# Fitting an antibody to an actinomycete carrier domain

A glutamate sat among the leucine and valine side chains of one helix, a charge in an otherwise greasy patch. It marked the site on the target, a carrier domain-containing protein from Actinomycetes, against which an antibody Fv was varied. All structures and binding outcomes here came from prediction, and nothing was measured.

Target sequence: MTSSTRQSAEELLDLLTTEFGATEGSTAETPFDMMEFDSLVLVEVAVELSRRFGTEVPHEEVQEAGNVTGTVELLKSKGVAV

Starting Fv: VH: QVQLVQSGAEVKKPGSSVKVSCKASGGTLSRSAVSWVRQAPGQGLEWMGWIIPIAGTTNYAQKFQGRVIITADESSNTAYMELNSLKSEDTAVYYCAKRPHYTAKKLFKRGLPIYRIWGQGTMVTVSS VL: DIVLTQTPLSLPVSLGDQASISCRSSQSLVGSSGKILLHWYLQKPGQSPKLLIYKVSNRFSGVPDRFSGSGSGTDFTLKISRVEAEDLGVYFCSQTLRADPLTFGAGTKLELK

This is the structural model for those sequences.
Amino acid sequence: MTSSTRQSAEELLDLLTTEFGATEGSTAETPFDMMEFDSLVLVEVAVELSRRFGTEVPHEEVQEAGNVTGTVELLKSKGVAV
Amino acid sequence: QVQLVQSGAEVKKPGSSVKVSCKASGGTLSRSAVSWVRQAPGQGLEWMGWIIPIAGTTNYAQKFQGRVIITADESSNTAYMELNSLKSEDTAVYYCAKRPHYTAKKLFKRGLPIYRIWGQGTMVTVSS
Amino acid sequence: DIVLTQTPLSLPVSLGDQASISCRSSQSLVGSSGKILLHWYLQKPGQSPKLLIYKVSNRFSGVPDRFSGSGSGTDFTLKISRVEAEDLGVYFCSQTLRADPLTFGAGTKLELK
């Protein structure tokens, strides 16, 4: 994981912890369901990411990405400067 | 904690439309999905769709696609469900529901990630 | 869609009886880390549904310990060890593995004989 990717992952993890209720002690590699996220929380996260980055981020793709690190890679694949 | 208060009961004729409101207090609707769920007399719960109010993003159950419109007004902290082309089979109690609002920071514990905040329900009766 | 099938649809009991309600899912409800996203609600007459048990076996705050849940990835059971009058109503299972759509069982009415 590159230095830029690590910084982006830490920022996304902080968002999930402070605004979406990710379980304390979660890391960028923690699977979303271990953060206590179900499909509805992932829909909410995906909508927030779409708003923040100005690109469509479907919740199915966030779910498949599996964790914060995977989600940062997903955002990069959509051309987001993370 | 967020509380959801719905508009009052309605009696409608077949072919007309109904719009049920769901006003939140004790917090904002904002990023949290608001779902609409209905229950016909003596029957189970049927999910109709959800909206993410801050974005206006919706998802409708296939059965209601083309007949249901779910909206939200951030300034009034209210979500709405409109059902068109009403039939007698649409007679039901309509509920709005959401998961708890998260308050950030160390003073509050996170809520459960499941629906546990329900409006009181709105009876809609469709009869000639 | 994930279909949840409840049995029985009606369960007549006497107060003090043990009651057992089944919910079967058409698909596994196990998430990627092994958490199982099956929940139970109680709807008393004239009221909205109230959360009872979440993620198979976790009692929500204020729920008496006479309620217990168990199950596997597709087969789930809610048990009431000693039915009280306040327990009467309709019990629903629900799943949150998929939000498109969210689905519920048809309900089990717990009623006096």

Antibody residues carry HC (heavy chain) or LC (light chain), target residues have no prefix, and numbering is sequential along each chain.

That glutamate, E44, formed a salt bridge with HC R99 and a hydrogen bond with the backbone of HC A33. CDR-H2 covered nearby V43 and V47, while the light chain met the acidic stretch from D33 to S39. Each variant was built on the running best, initially the starting Fv, and its changes were carried forward only if it came out ahead.

## Around F20 and E44

The first change, HC R31S, replaced an arginine that paired with E19 and E48 and lay against F20. It was predicted to be tolerated. Serine only grazed F20 and E44, but relief from repulsion by nearby R51 and R52 may have offset the lost salt bridges.

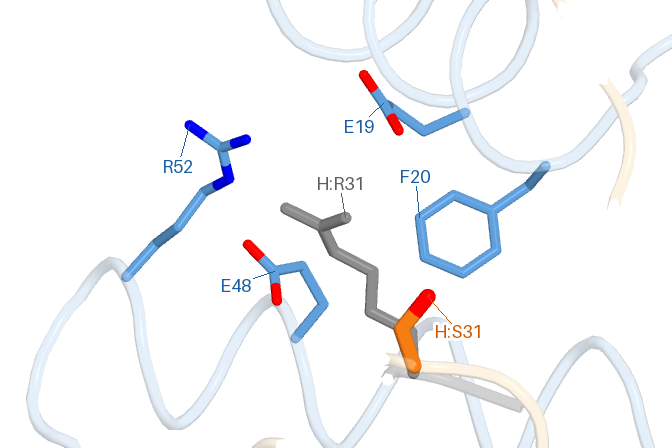
HC R31S beside E19, F20, E48 and R52, with the old side chain gray, the new one orange and target residues blue. In every panel, a dashed line is a polar contact in that particular model; the text follows the consensus of the predictions, so the two can differ.

HC Y102E/LC L37Y altered a tyrosine resting on F20 and G21 and a leucine just reaching D38. This variant was predicted to bind better and became the running best. The glutamate skimmed E19 through G21, while the new tyrosine lay against D33 and D38. Fuller packing there may have helped, though neither change was tested alone.

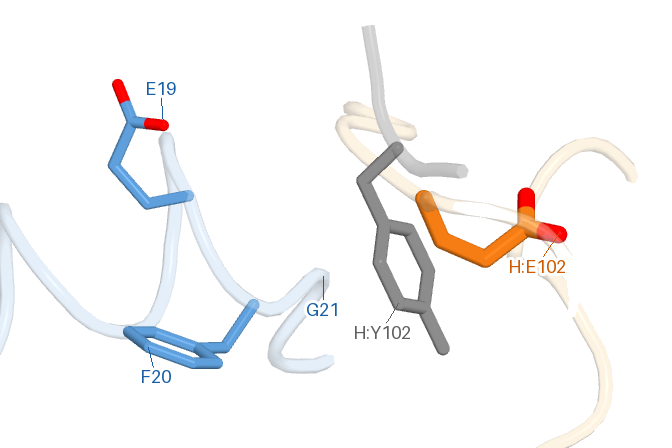
HC Y102E beside E19, F20 and G21.

HC R31G/LC R98K removed the arginine bridging E19 and E48 and exchanged another at the fringe of S39. The pair came out behind in the prediction. Glycine barely reached E44, and lysine stayed marginal. Since serine had been tolerated at HC 31, added backbone flexibility was a likelier cause than the missing salt bridges.

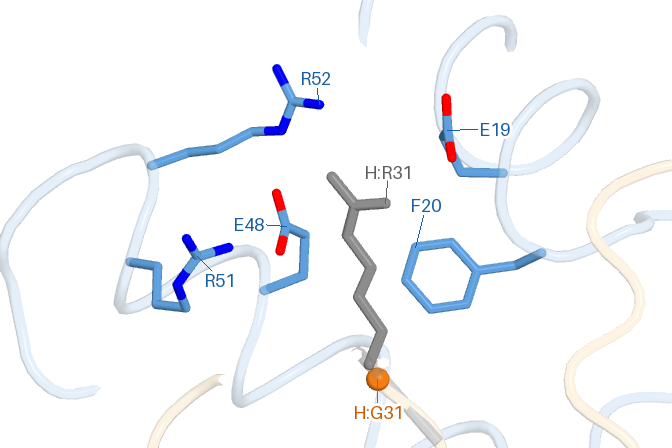
HC R31G with E19, F20, E48, R51 and R52.

In HC R31K/HC R99E, the partner of E19 and E48 changed along with the arginine that contacted V41 and paired with E44. Predicted binding was far worse, and no reliable pose emerged. An acid facing E44 would plausibly turn attraction into repulsion, although the lysine's share was unknown.

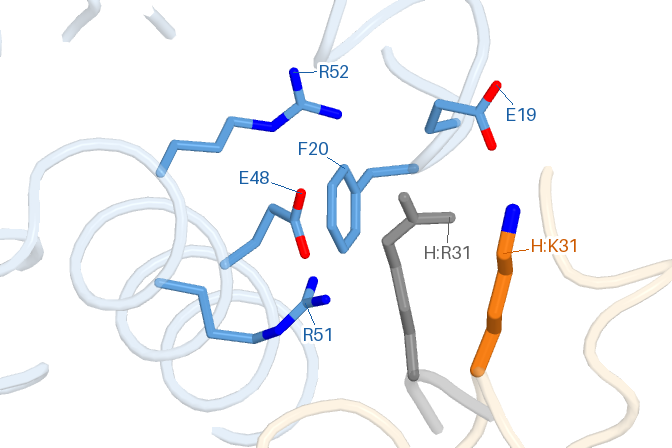
HC R31K laid onto the earlier design's pose, with E19, F20, E48, R51 and R52.

HC I54Q/HC T103Q replaced an isoleucine leaning on R51 and a threonine brushing T18 and E19. The prediction was essentially unchanged. HC Q54 made only glancing contact with E48 and R51, as did HC Q103 with T18, suggesting that the isoleucine's packing was dispensable.

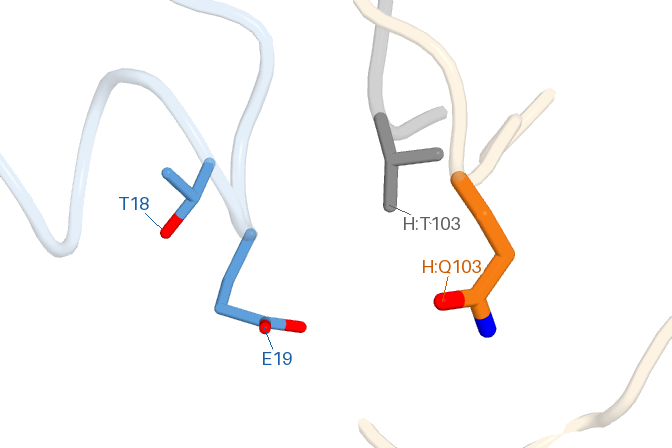
HC T103Q near T18 and E19.

## The CDR3 loops and the central helix

HC R99K/LC D100Y changed the arginine at V41 and E44, plus an aspartate close to the like-charged E60. The variant was predicted to bind worse. Lysine kept the E44 salt bridge but rested on L40, tyrosine met H59 and hydrogen-bonded to E60, and LC S32 lost a hydrogen bond to D33. Charge alone may not have replaced arginine's reach and flat, hydrogen-bonding head, though the tyrosine could also have been responsible.

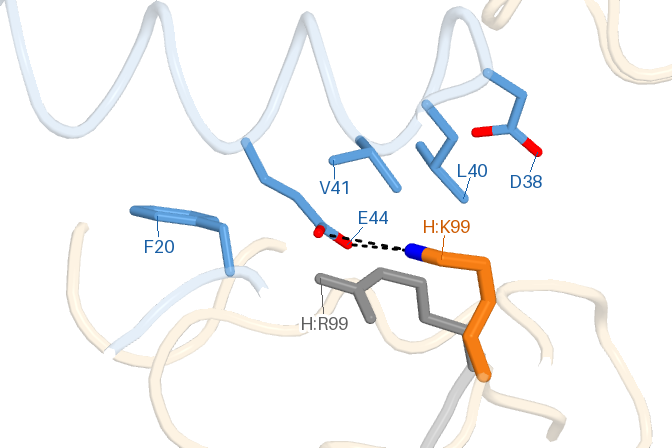
HC R99K among F20, D38, L40, V41 and E44.

The same partner of E44 changed in HC R99W/LC L97V, together with a leucine lightly touching S39 and Q63. This was predicted to be damaging, and the complex could not be modelled with confidence. A bulky, neutral ring probably made a poor counterpart for E44.

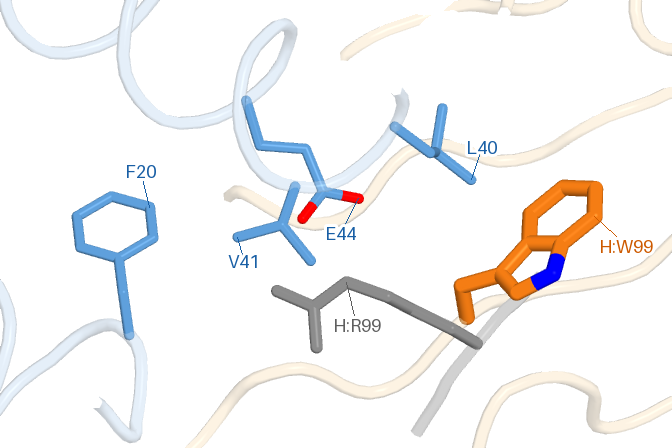
HC R99W with F20, L40, V41 and E44.

HC L107F, at a position with no lasting target contact, came out level in the prediction. Phenylalanine found no partner either, which probably explained the indifference despite small shifts in light-chain contacts.

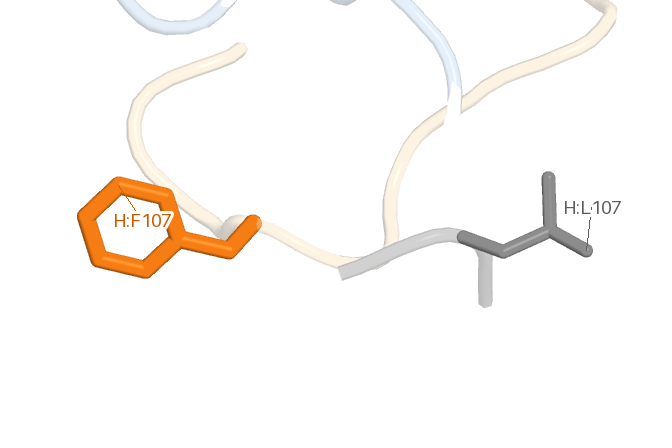
HC L107F, with the old binder laid onto the new pose and no target residue close enough to draw.

HC A33W/HC L107Y varied that free position again and enlarged the alanine whose backbone bonded to E44. It fell behind in the prediction. Tryptophan kept the bond and pressed against L40 and E44, tyrosine stayed clear of the target, and HC R31 lost its packing against E48. The large ring may have disturbed the seating of CDR-H1.

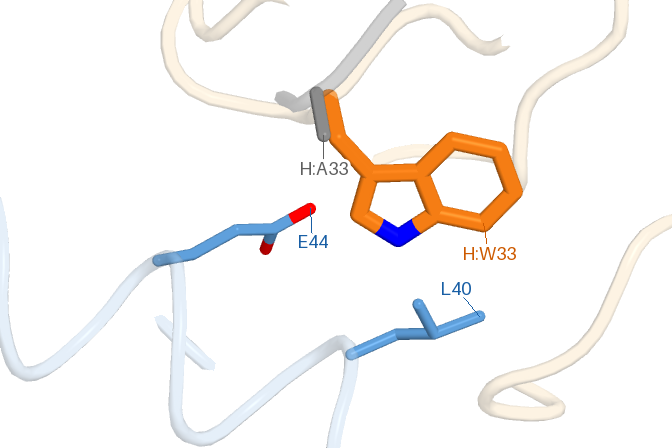
HC A33W against L40 and E44.

HC I52T/HC R110S replaced an isoleucine spanning V43, E44 and V47 and an arginine hydrogen-bonded to G21 and T23. The variant was predicted to bind far worse. With no trustworthy pose, the cause was uncertain, but a smaller, polar threonine would be expected to cover the valines poorly.

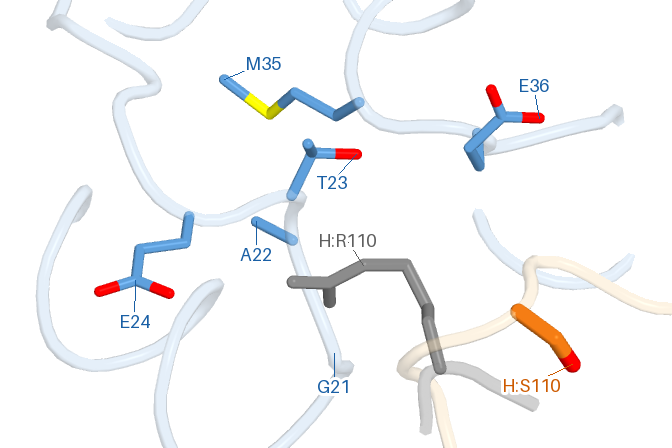
HC R110S laid onto the earlier design's pose, with G21 through E24, M35 and E36.

## The flanks of the helix

HC S32H/HC H101K changed residues that only grazed E44 and E19, respectively. Predicted binding stayed about the same. Histidine lay against F20 and hydrogen-bonded to E44, and lysine formed a salt bridge with E19. However, LC S32 lost its hydrogen bonds to D33, so gains on one flank may have been cancelled on the other.

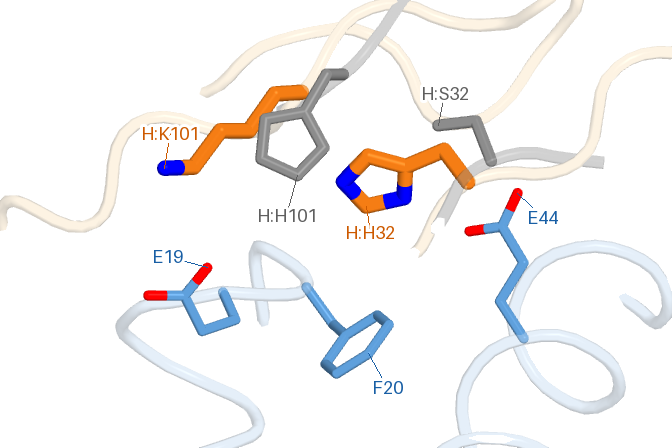
HC S32H/HC H101K with E19, F20 and E44.

HC K105R/LC Y37V exchanged a lysine without a steady partner and the tyrosine lying on D33 and D38. Together they were predicted to be tolerated. Arginine remained unengaged, valine scarcely reached D38, and LC K35 gained contact with D33. The tyrosine's packing therefore appeared replaceable, a caution against crediting it with the earlier gain.

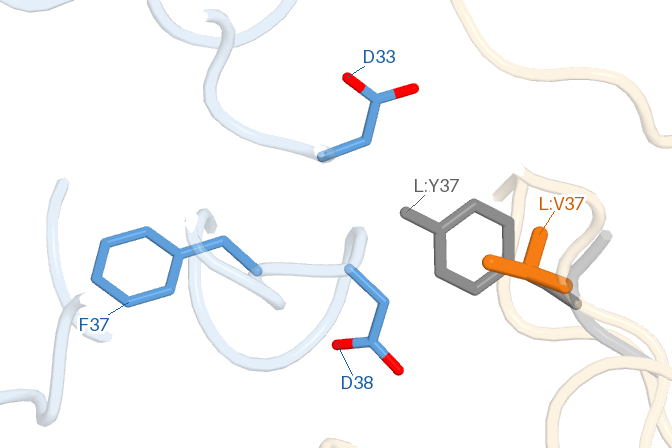
LC Y37V beside D33, F37 and D38.

LC L97M/LC R98S involved two residues at the margin of S39, the leucine also brushing Q63. The prediction hardly moved. Both replacements still only skimmed S39, so these side chains probably contributed little.

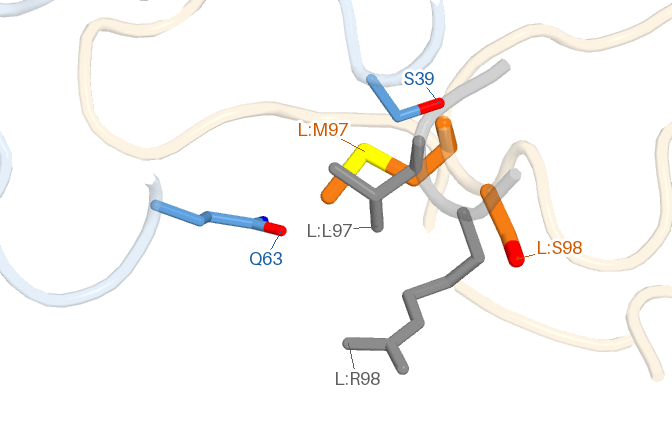
LC L97M/LC R98S near S39 and Q63.

HC A33N/HC K105V changed the alanine bonded to E44 and the unengaged lysine. It was predicted to be damaging. Asparagine preserved the backbone bond and valine found no partner. HC R99 lost V41, while HC I114 and HC R116 gained contacts with D38. These shifts gave no clear explanation, but both variants that enlarged HC A33 fell behind, suggesting limited room.

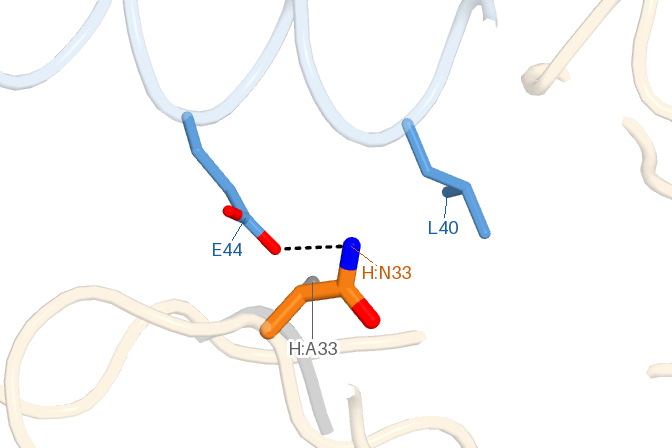
HC A33N against L40 and E44.

HC R110E reversed the charge of the arginine bonded to G21 and T23. The change was predicted to be tolerated, although glutamate held no steady contact. The arginine thus seemed optional, pointing toward HC I52T as the likelier source of the large loss when both positions changed.

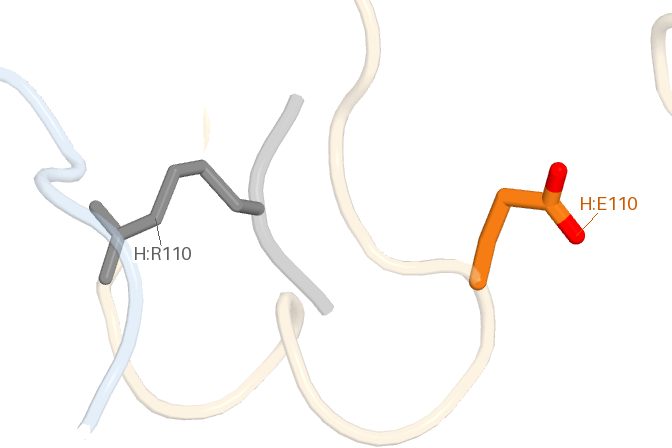
HC R110E, with the old binder laid onto the new pose and no target residue within drawing range.

## The stretch from D33 to L40

HC Y115K/LC R98K replaced a tyrosine resting on L40 and the arginine bordering S39. It came out ahead in the prediction and became the running best. HC K115 had no lasting contact and LC K98 remained marginal. Elsewhere, HC I114 settled against D38 and LC Y37 bonded to the F37 backbone. LC D100 was no longer close to E60, although contacts with V41 and D33 were also lost. The benefit may have been indirect, through reseating or added positive charge near an acidic target.

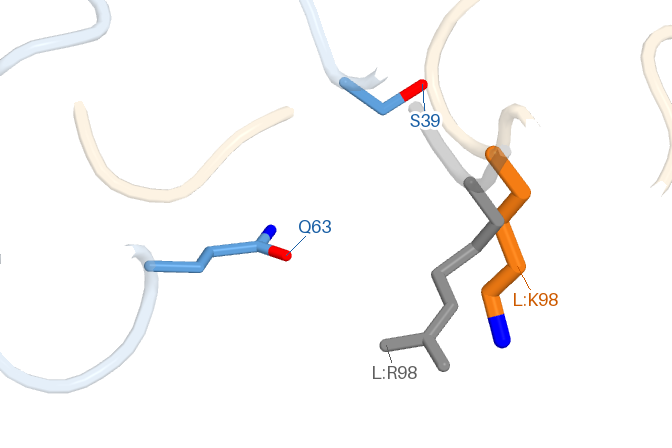
LC R98K near S39 and Q63.

LC K35S shortened a lysine that had originally paired with E36 but now lay against D33 and M34. It was predicted to be advantageous and was kept. Serine retained the D33 contact, and LC S33 gained one with P31, perhaps because the smaller side chain let CDR-L1 settle closer.

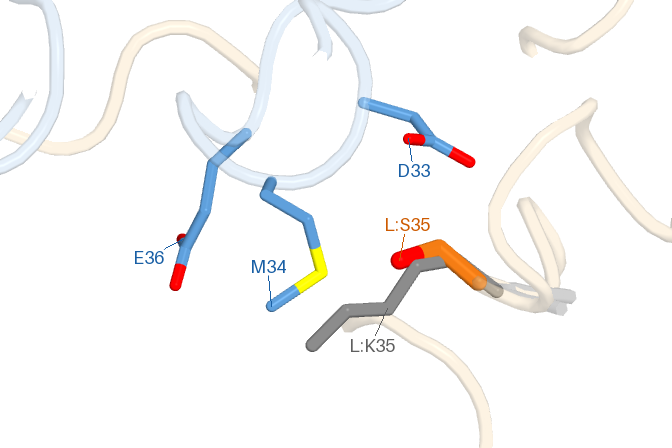
LC K35S beside D33, M34 and E36.

## The whole interface

The overall best design combined HC Y102E/HC Y115K with LC K35S/LC L37Y/LC R98K. It was predicted to bind far better than the starting Fv, with moderate confidence in the modelled interface.

Final Fv: VH: QVQLVQSGAEVKKPGSSVKVSCKASGGTLSRSAVSWVRQAPGQGLEWMGWIIPIAGTTNYAQKFQGRVIITADESSNTAYMELNSLKSEDTAVYYCAKRPHETAKKLFKRGLPIKRIWGQGTMVTVSS VL: DIVLTQTPLSLPVSLGDQASISCRSSQSLVGSSGSIYLHWYLQKPGQSPKLLIYKVSNRFSGVPDRFSGSGSGTDFTLKISRVEAEDLGVYFCSQTLKADPLTFGAGTKLELK

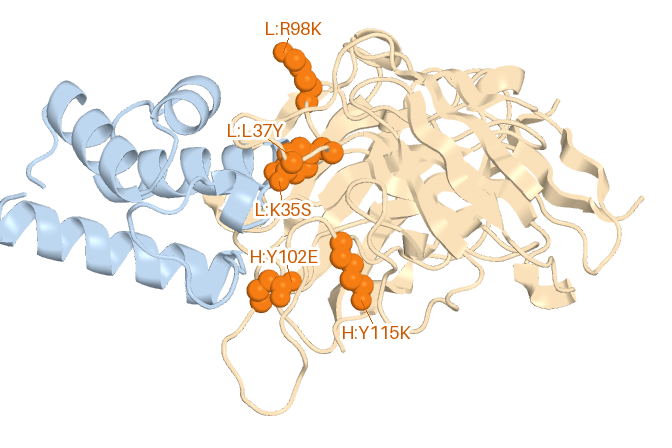
The final complex, with the target pale blue, the binder pale orange and side chains that differ from the start as orange spheres.

At the center, the predictions favored arginine at HC 99 facing E44, a small alanine at HC 33, and hydrophobic cover for V43 and V47, supplied by HC I52 alongside the untested HC W50. These preferences were inferred from paired changes. Along the acidic stretch, they favored a compact serine at LC 35, within an interface where LC S33, LC Y37 and LC T96 supplied hydrogen bonds and LC K55, HC R110 and HC R116 paired with E36 or D38.

Peripheral positions were permissive, and extra contacts alone did not ensure better predicted binding. The choices to avoid, as far as the predictions showed, were replacing HC R99, especially with an acid, enlarging HC A33, making HC I52 small and polar, and putting glycine at HC 31.